# Changes to a minibinder against a folate pathway pyrophosphokinase

The target is 2-amino-4-hydroxy-6-hydroxymethyldihydropteridine pyrophosphokinase from Ignavibacteria, an enzyme of folate biosynthesis. The site pairs a helix, carrying Phe68, Phe69, Asp70, Tyr72, His73 and Arg80, with a stretch of strand and loop that includes Phe106, Ile107, Tyr108, Asp111 and Met112. It offers an aromatic surface with charged edges.

Target sequence: MVDKIFLGLGSNIGDRLANLKVAIDEIGKSDRCRVLRSSAVYETSPYGDIKQENFYNAVIEIETALGFFDLYHFIKSIERKAGREEAKEKWGPRELDIDIIFYNEFIYDGDMLTIPHKEYSKRDFVLTPLLELAMDFKHPVVRKKLRDIQFEPVEKHIIQKINESLL

Starting minibinder, 89 residues: RRYKMRAASDPQLRRQMKQVVDYAERYIEENPDADERAEDAHERMRAIYEAVRANSGRPISEKTYRRWVQLLERWMAAFERVEERRRRR

Modelled complex:
């Protein structure tokens, strides 16, 4: 059984596409991880009230030998290498933002980290690219394929699809 | 929409607990400036894992799971504070 691990990517500072590609490259440099697939890249409006530039967002599928906690710290290290002091506000600008959306069928219910990601279906900049890769993935709590879940109306942030792939 | 999470009954939980304890131990060994709260959280998480491993045929209770999560979140918060200090210049 191959891994079903999905990560959300975002960037709204600098060369946004190049920043997303850095995430791909850094994950692939690990001998414990491999990037399998990527969604399209979307330009999206920022969440919240903070004035900032539009994001590029995408979802990727990976496989990994890392446990969820090792993976969490690994992606945080990638974010910190890419980000500097600009990432001080929760919803502020980031060179690179990486979130775990699903980690196989694993369930973790904490305040600082929730797996599956508790906001995955709230905003189109996560849900739309996720569904490009994962329509047949069975949600470990809902116990339905994502294609079969009746989602609440999503917040609309997607402005356009970018005609360039990450892989 | 809230869905019910059955995290305490997850068959992967014991394996994930071990991986967390092992990661935190390596981190503390490699980072002597680790926060004292992170060290305390790690020791308490290790004690929980050892008890859980000794009772491998029994389900992990919701009470034990919640205490584990509380300690793990204490560790994560202390870790993030240390890492933030190291990145500021």
């Amino acid at each position: 059984m191959v891994d079903k691990i999905f990560l959300g990517l975002g960037s709204n500072i600098g060369d946004r596409l190049a920043n997303l590609k850095v995430a791909i490259d850094e994950i692939g440099k690990s001998d414990r991880c491999r990037v399998l697939r990527s969604s399209a890249v979307y330009e999206t409006s920022p969440y919240g009230d903070i004035k900032q530039e539009n994001f590029y967002n995408a979802v990727i599928e990976i496989e990994t030998a890392l446990g969820f906690f090792d993976l969490y710290h690994f992606i945080k290290s990638i974010e910190r290498k890419a980000g500097r002091e600009e990432a001080k506000e929760k919803w502020g600008p980031r060179e690179l933002d990486i979130d775990i959306i699903f980690y196989n069928e694993f369930i973790y219910d904490g305040d600082m980290l929730t797996i599956p990601h508790k906001e995955y279906s709230k905003r189109d900049f996560v849900l739309t690219p996720l569904l490009e890769l994962a329509m047949d993935f069975k949600h470990p709590v809902v116990r339905k394929k994502l294609r079969d879940i009746q989602f609440e109306p999503v917040e609309k942030h997607i402005i356009q699809k970018i005609n360039e792939s990450l892989l | 929409r809230r869905y019910k999470m059955r995290a305490a009954s997850d068959p992967q939980l014991r394996r994930q607990m071990k991986q967390v304890v092992d990661y935190a131990e390596r981190y503390i060994e490699e980072n002597p400036d680790a926060d004292e709260r992170a060290e305390d959280a790690h020791e308490r998480m290790r004690a929980i894992y050892e008890a859980v491993r000794a009772n491998s045929g029994r389900p992990i209770s919701e009470k034990t799971y919640r205490r584990w999560v509380q300690l793990l979140e204490r560790w994560m918060a202390a870790f993030e504070r240390v890492e933030e200090r190291r990145r500021r210049r």

The binder met this site mainly through its first and third helices and a short strand near its N-terminus. Each candidate was compared with the parent sequence, meaning the best design up to that point. All structures and outcomes here were computed, and none was tested in the laboratory.

1. Ala77→Lys, in the binder's third helix, was computed to be strongly unfavorable. The alanine had only grazed target Met112, and with lysine the binder could not be placed reliably. A long, charged side chain may be hard to accommodate beside that nonpolar residue.

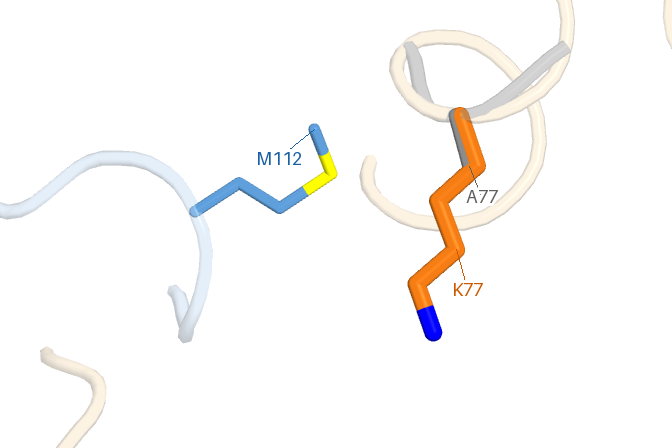
Ala77→Lys near target Met112, overlaid on the parent pose, with the old side chain gray, the new one orange and target residues blue. Here and below, any dashes link polar atoms that lie close in one sampled model; the text goes by what most predictions agree on, which may be fewer bonds.

2. Trp75→Tyr, in the same helix, came out far behind in the prediction. The tryptophan had rested against target Phe69 and His73, whereas the candidate found no dependable binding position. Tyrosine is also aromatic, but its smaller ring probably could not cover both partners as the indole did.

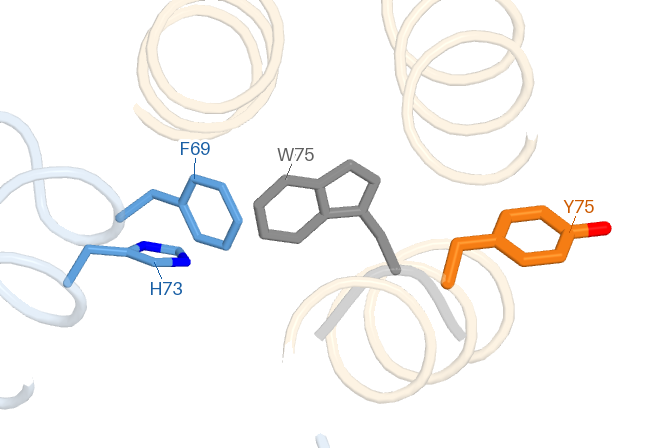
Trp75→Tyr overlaid on the parent pose, with target Phe69 and His73.

3. Arg6→Glu + Tyr65→Met, in the strand and third helix respectively, was expected to give a much weaker binder. Arg6 had sat near the like charge of target Arg143, and Tyr65 had hydrogen-bonded to the backbone of target Asp109. Glutamate could in principle relieve the repulsion, while methionine has no hydroxyl to make that bond. The complex became uncertain, and the two effects could not be separated.

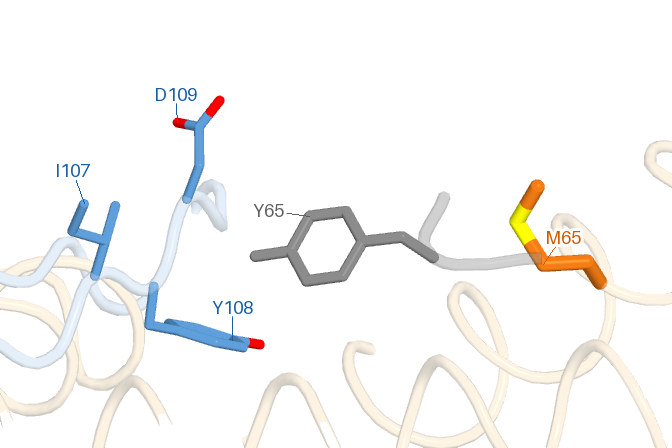
Tyr65→Met overlaid on the parent pose, with target Ile107, Tyr108 and Asp109.

4. Gln16→Asn, in the first helix, was predicted to weaken binding sharply. The glutamine had lain against target Phe68 and Phe106 and hydrogen-bonded to the Phe68 backbone. Asparagine carries the same amide on a side chain one carbon shorter, so the loss of a well-defined complex suggested that reach mattered here.

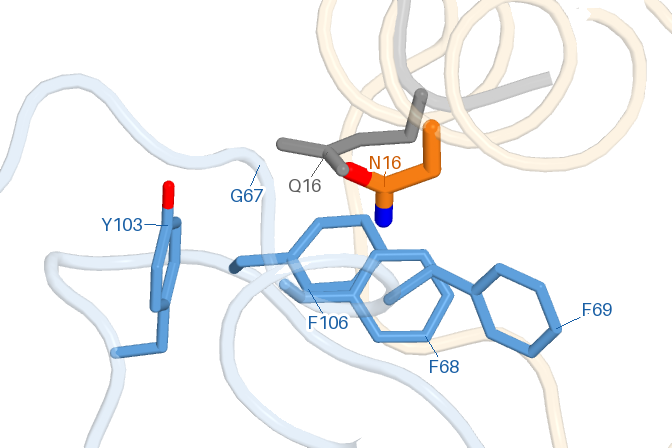
Gln16→Asn overlaid on the parent pose, with target Phe68, Phe106 and their neighbors.

5. The prediction put Gln19→Leu, one helical turn further on, far behind the parent sequence. Gln19 had made only glancing contact with target Gly67 and Asp70, yet the candidate had no reliable placement. Leucine may be a poor neighbor for a carboxylate, though such light contacts hardly explained so large an effect.

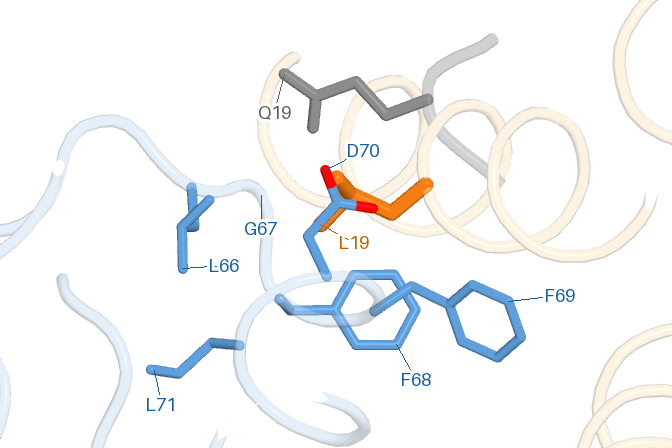
Gln19→Leu overlaid on the parent pose, with the target segment around Gly67 and Asp70.

6. Ala77→Leu, in the third helix, was computed to be highly unfavorable. Leucine might have built on the alanine's slight contact with target Met112, but no convincing complex emerged. Since a charged and a nonpolar replacement had fared alike, lack of room was a likelier explanation than charge.

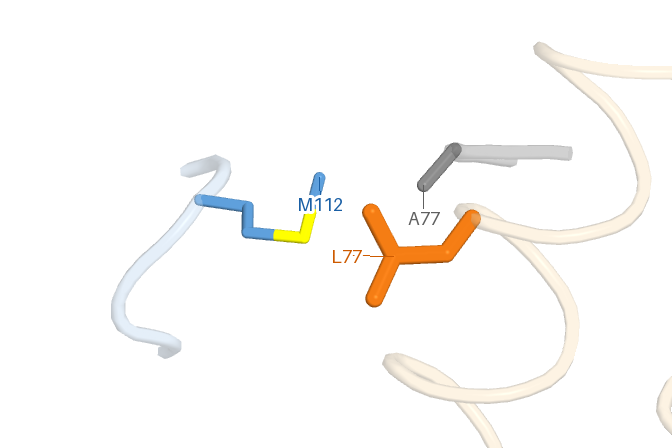
Ala77→Leu beside target Met112.

7. With Gln16→Arg + Val20→Ile, both in the first helix, the candidate was expected to bind much more weakly. Gln16 had supplied its hydrogen bond to the backbone of target Phe68, and Val20 had nestled against target Phe68 and Phe69. The new binder could not be positioned with confidence. Both replacements add bulk and may have crowded these rings, but neither could be blamed individually.

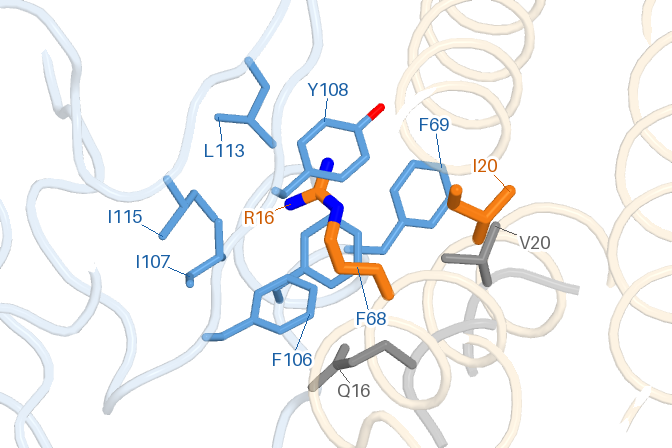
Gln16→Arg + Val20→Ile overlaid on the parent pose, with target residues including Phe68, Phe69 and Phe106.

8. Phe79→Ile, in the third helix, was predicted to strengthen binding. The phenylalanine had leaned on target His73, whereas isoleucine made no consistent target contact. Elsewhere, binder Glu73 gained packing and a hydrogen bond with target Tyr108, and binder Tyr65 bonded to the backbone of target Ile107. Binder Asp10 and Gln12 left target Phe106, and Asp10 lost its bond to Ile107. Removing the ring perhaps let the helix settle better against the target. This candidate became the parent sequence.

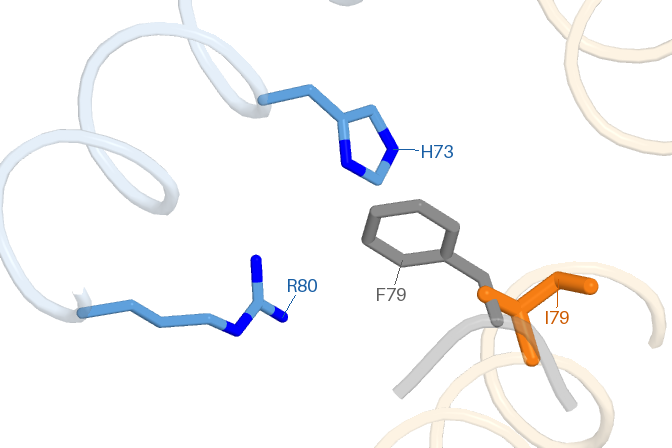
Phe79→Ile with target His73 and Arg80.

9. Glu73→Arg, in the third helix, fell far behind in the prediction. The glutamate had hydrogen-bonded to target Tyr108 and to the backbone of Asp111 and Met112, despite lying near the negative charge of Asp111. Arginine offered the complementary charge, but its side chain cannot accept hydrogen bonds as a carboxylate does. No reliable complex formed in the model, suggesting that those bonds outweighed the repulsion.

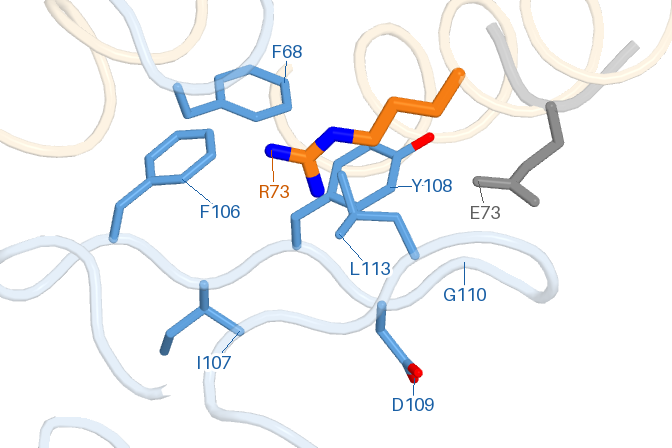
Glu73→Arg overlaid on the parent pose, with target residues including Tyr108, Asp109 and Gly110.

10. Glu29→Lys + Leu72→Ile, in the first and third helices respectively, came out ahead in the prediction. Position 29 had no lasting target contact in either form, and Ile72 touched target Phe69 and Tyr108 just as leucine had. Binder Tyr3, Tyr23 and Trp68 gained contacts with target Val141, Asp70 and Phe106, respectively, while binder Met76 lost Phe69. Isoleucine's branching might have improved the fit between the rings, although this pair alone could not show which change helped. Both were carried forward.

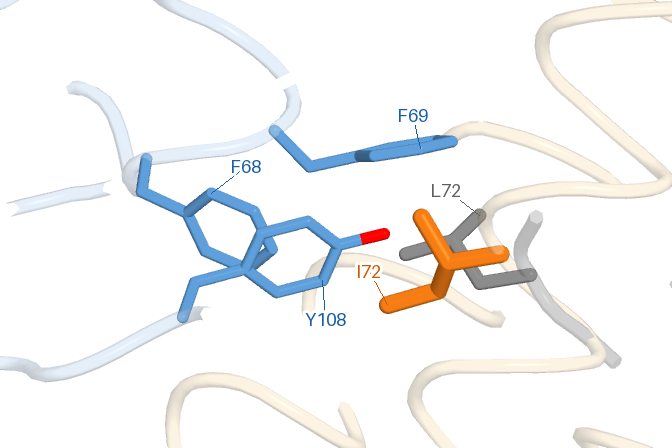
Leu72→Ile with target Phe68, Phe69 and Tyr108.

11. For Met76→Phe, in the third helix, the computed effect was very unfavorable. Methionine had fitted against target Tyr72 and Met112, and with phenylalanine the binder's position became uncertain. A flexible, unbranched side chain can follow an uneven surface, which a rigid ring probably could not do here.

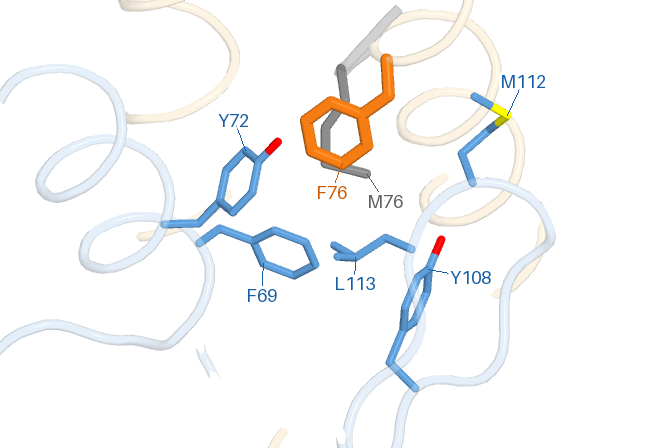
Met76→Phe with target Tyr72, Met112 and nearby residues.

12. Val20→Met, in the first helix, was predicted to weaken binding greatly. Valine had touched both target Phe68 and Phe69, but methionine kept only Phe69, and the binder shifted. Binder Gln16 lost its packing and hydrogen bond with Phe68, and binder Tyr65 lost its bond to target Ile107, although binder Tyr27 reached target His73. The longer side chain seemed to push the helix out of its seat.

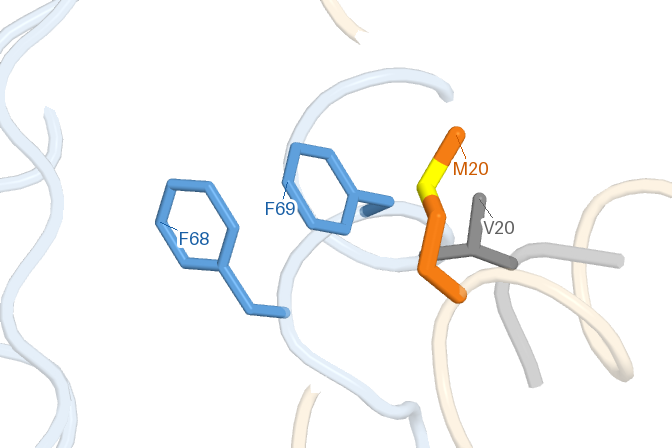
Val20→Met with target Phe68 and Phe69.

13. Glu83→Phe, late in the third helix, yielded what was expected to be a far weaker binder. The glutamate had lain against target Arg80 and formed a salt bridge with it. An aromatic ring can stack on arginine but cannot balance its charge, which may be why the candidate had no dependable placement.

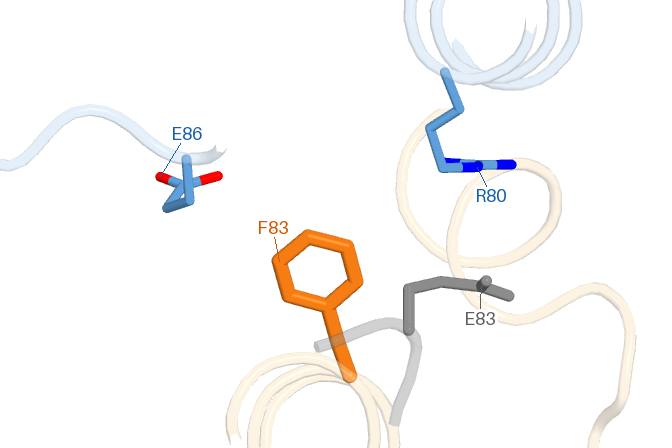
Glu83→Phe overlaid on the parent pose, with target Arg80 and Glu86.

14. Ile79→Leu, in the third helix, was computed to be strongly unfavorable. Isoleucine by then just brushed target His73, and leucine made no steady contact. The binder moved, losing the hydrogen bond from its Trp75 to His73 and the packing and salt bridge between its Glu83 and target Arg80. Simply being smaller than phenylalanine was therefore not enough; isoleucine's particular shape may have helped position its neighbors.

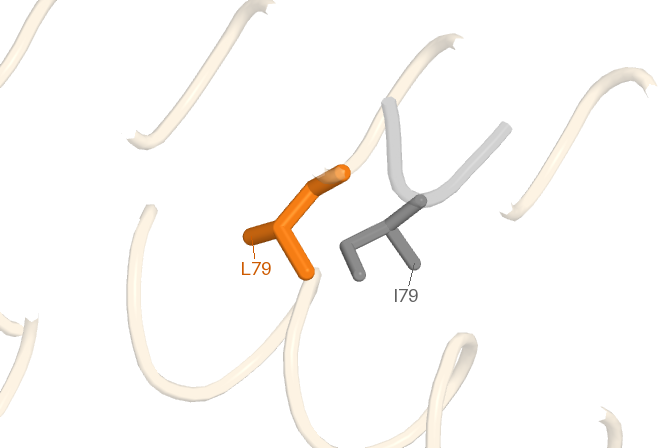
Ile79→Leu, with the parent binder overlaid on the new pose and no target residue close enough to draw.

15. Thr64→Ala, early in the third helix, was predicted to strengthen binding. Neither residue made a persistent target contact. Binder Tyr3 moved from target Val141 to Gly110 and Asp111, hydrogen-bonding to the latter, while binder Tyr65 lost its bond to target Ile107 and binder Trp68 left target Phe68. Alanine favors helices more than threonine does, so the benefit may have arisen within the binder's own fold. The change joined the parent sequence.

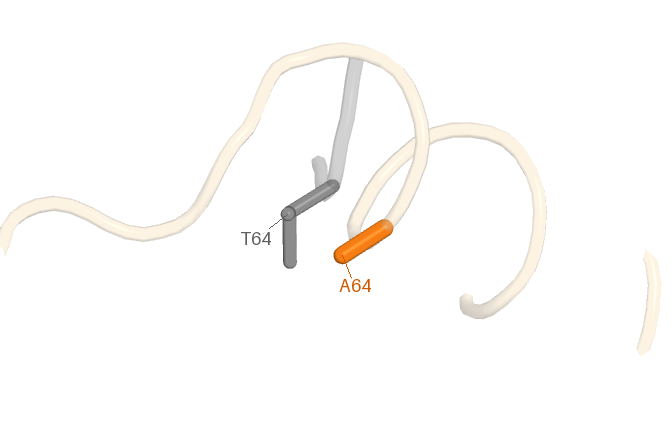
Thr64→Ala, with no target residue close enough to draw.

16. Ile72→Leu, restoring the original third-helix residue, came out far behind in the prediction. Both side chains contacted target Phe69 and Tyr108. However, binder Tyr3 traded target Gly110 and Asp111 for Asp109, and new hydrogen bonds from binder Tyr23 to target His73 and binder Tyr65 to target Ile107 did not compensate. This reversal isolated a preference for isoleucine, suggesting that it had contributed to the gain in candidate 10.

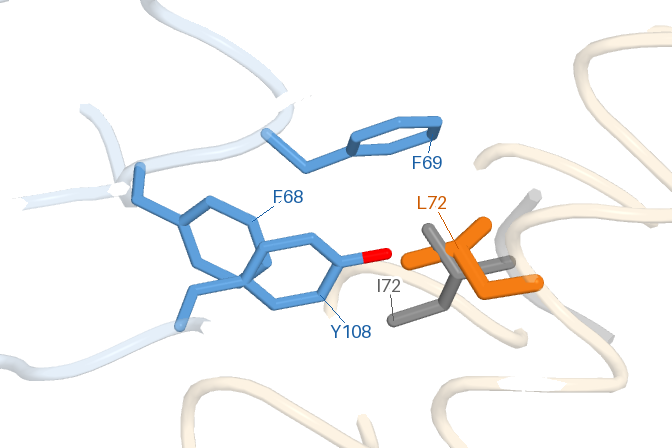
Ile72→Leu with target Phe68, Phe69 and Tyr108.

17. A much weaker binder was expected from Tyr23→Phe, in the first helix. The ring still met target Phe69, Asp70 and His73, but the binder shifted and its Tyr3 lost hold of target Gly110 and Asp111. The hydroxyl may suit the polar surroundings of Asp70 and His73, though the local contacts did not reveal why it mattered so much.

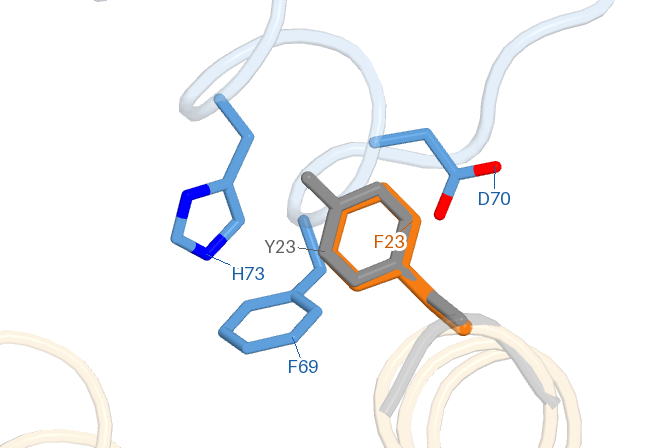
Tyr23→Phe with target Phe69, Asp70 and His73.

18. Tyr23→Phe + Val69→Ala, in the first and third helices respectively, was computed to be unfavorable, though less severely than Tyr23→Phe alone. Phe23 kept the tyrosine's partners. Valine had packed against target Tyr108, whereas Ala69 hydrogen-bonded to it through the binder backbone. Binder Met76 also reached Tyr108, but binder Glu73 lost its packing with target Met112, and binder Arg87 approached the like charge of target Arg80. The alanine appeared to soften the penalty, but it was never tried alone.

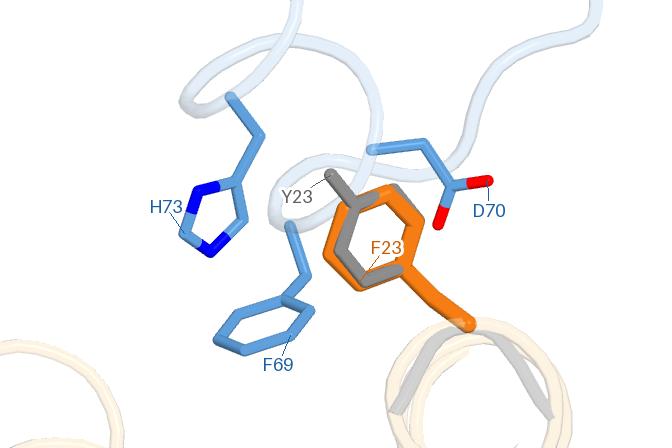
Tyr23→Phe with target Phe69, Asp70 and His73.

The best design was candidate 15, carrying Glu29→Lys + Thr64→Ala + Leu72→Ile + Phe79→Ile. It came out far ahead of the starting binder in the prediction, with a confidently modelled interface.

Final sequence: RRYKMRAASDPQLRRQMKQVVDYAERYIKENPDADERAEDAHERMRAIYEAVRANSGRPISEKAYRRWVQLIERWMAAIERVEERRRRR

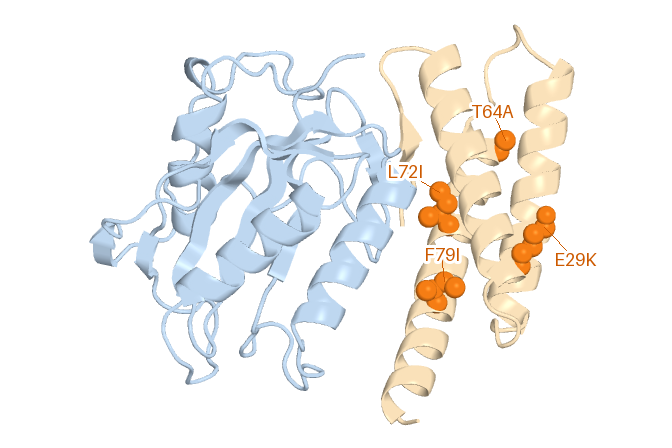
The final complex, with the target pale blue, the binder pale orange and the side chains that differ from the start as orange spheres.

For this target, the predictions favored closely fitted nonpolar side chains over the aromatic patch. On the binder, that meant compact Val20 against target Phe68 and Phe69, branched Ile72 against Phe69 and Tyr108, broad Trp75 against Phe69 and His73, and flexible Met76 against Tyr72 and Met112. The binder's strand completed the surface, with Met5 on target Phe68, Phe106 and Tyr108, and the backbones of Lys4 and Arg6 pairing with target Asp109 and Ile107.

Around that core, the predictions favored polar groups of the right reach: binder Gln16 for the target Phe68 backbone, Tyr23 beside target Asp70 and His73, Glu73 for target Tyr108 and the loop backbone after it, and Glu83 opposite target Arg80. Isoleucine at binder position 79 and alanine at 64 were preferred despite little or no direct contact. The changes to avoid, on these predictions, were extra bulk at binder positions 20, 76 and 77, leucine at 19, 72 or 79, shortening Gln16 or shrinking Trp75, removing the Tyr23 hydroxyl, and giving up the hydrogen bonds of Glu73 for an apparently better charge match.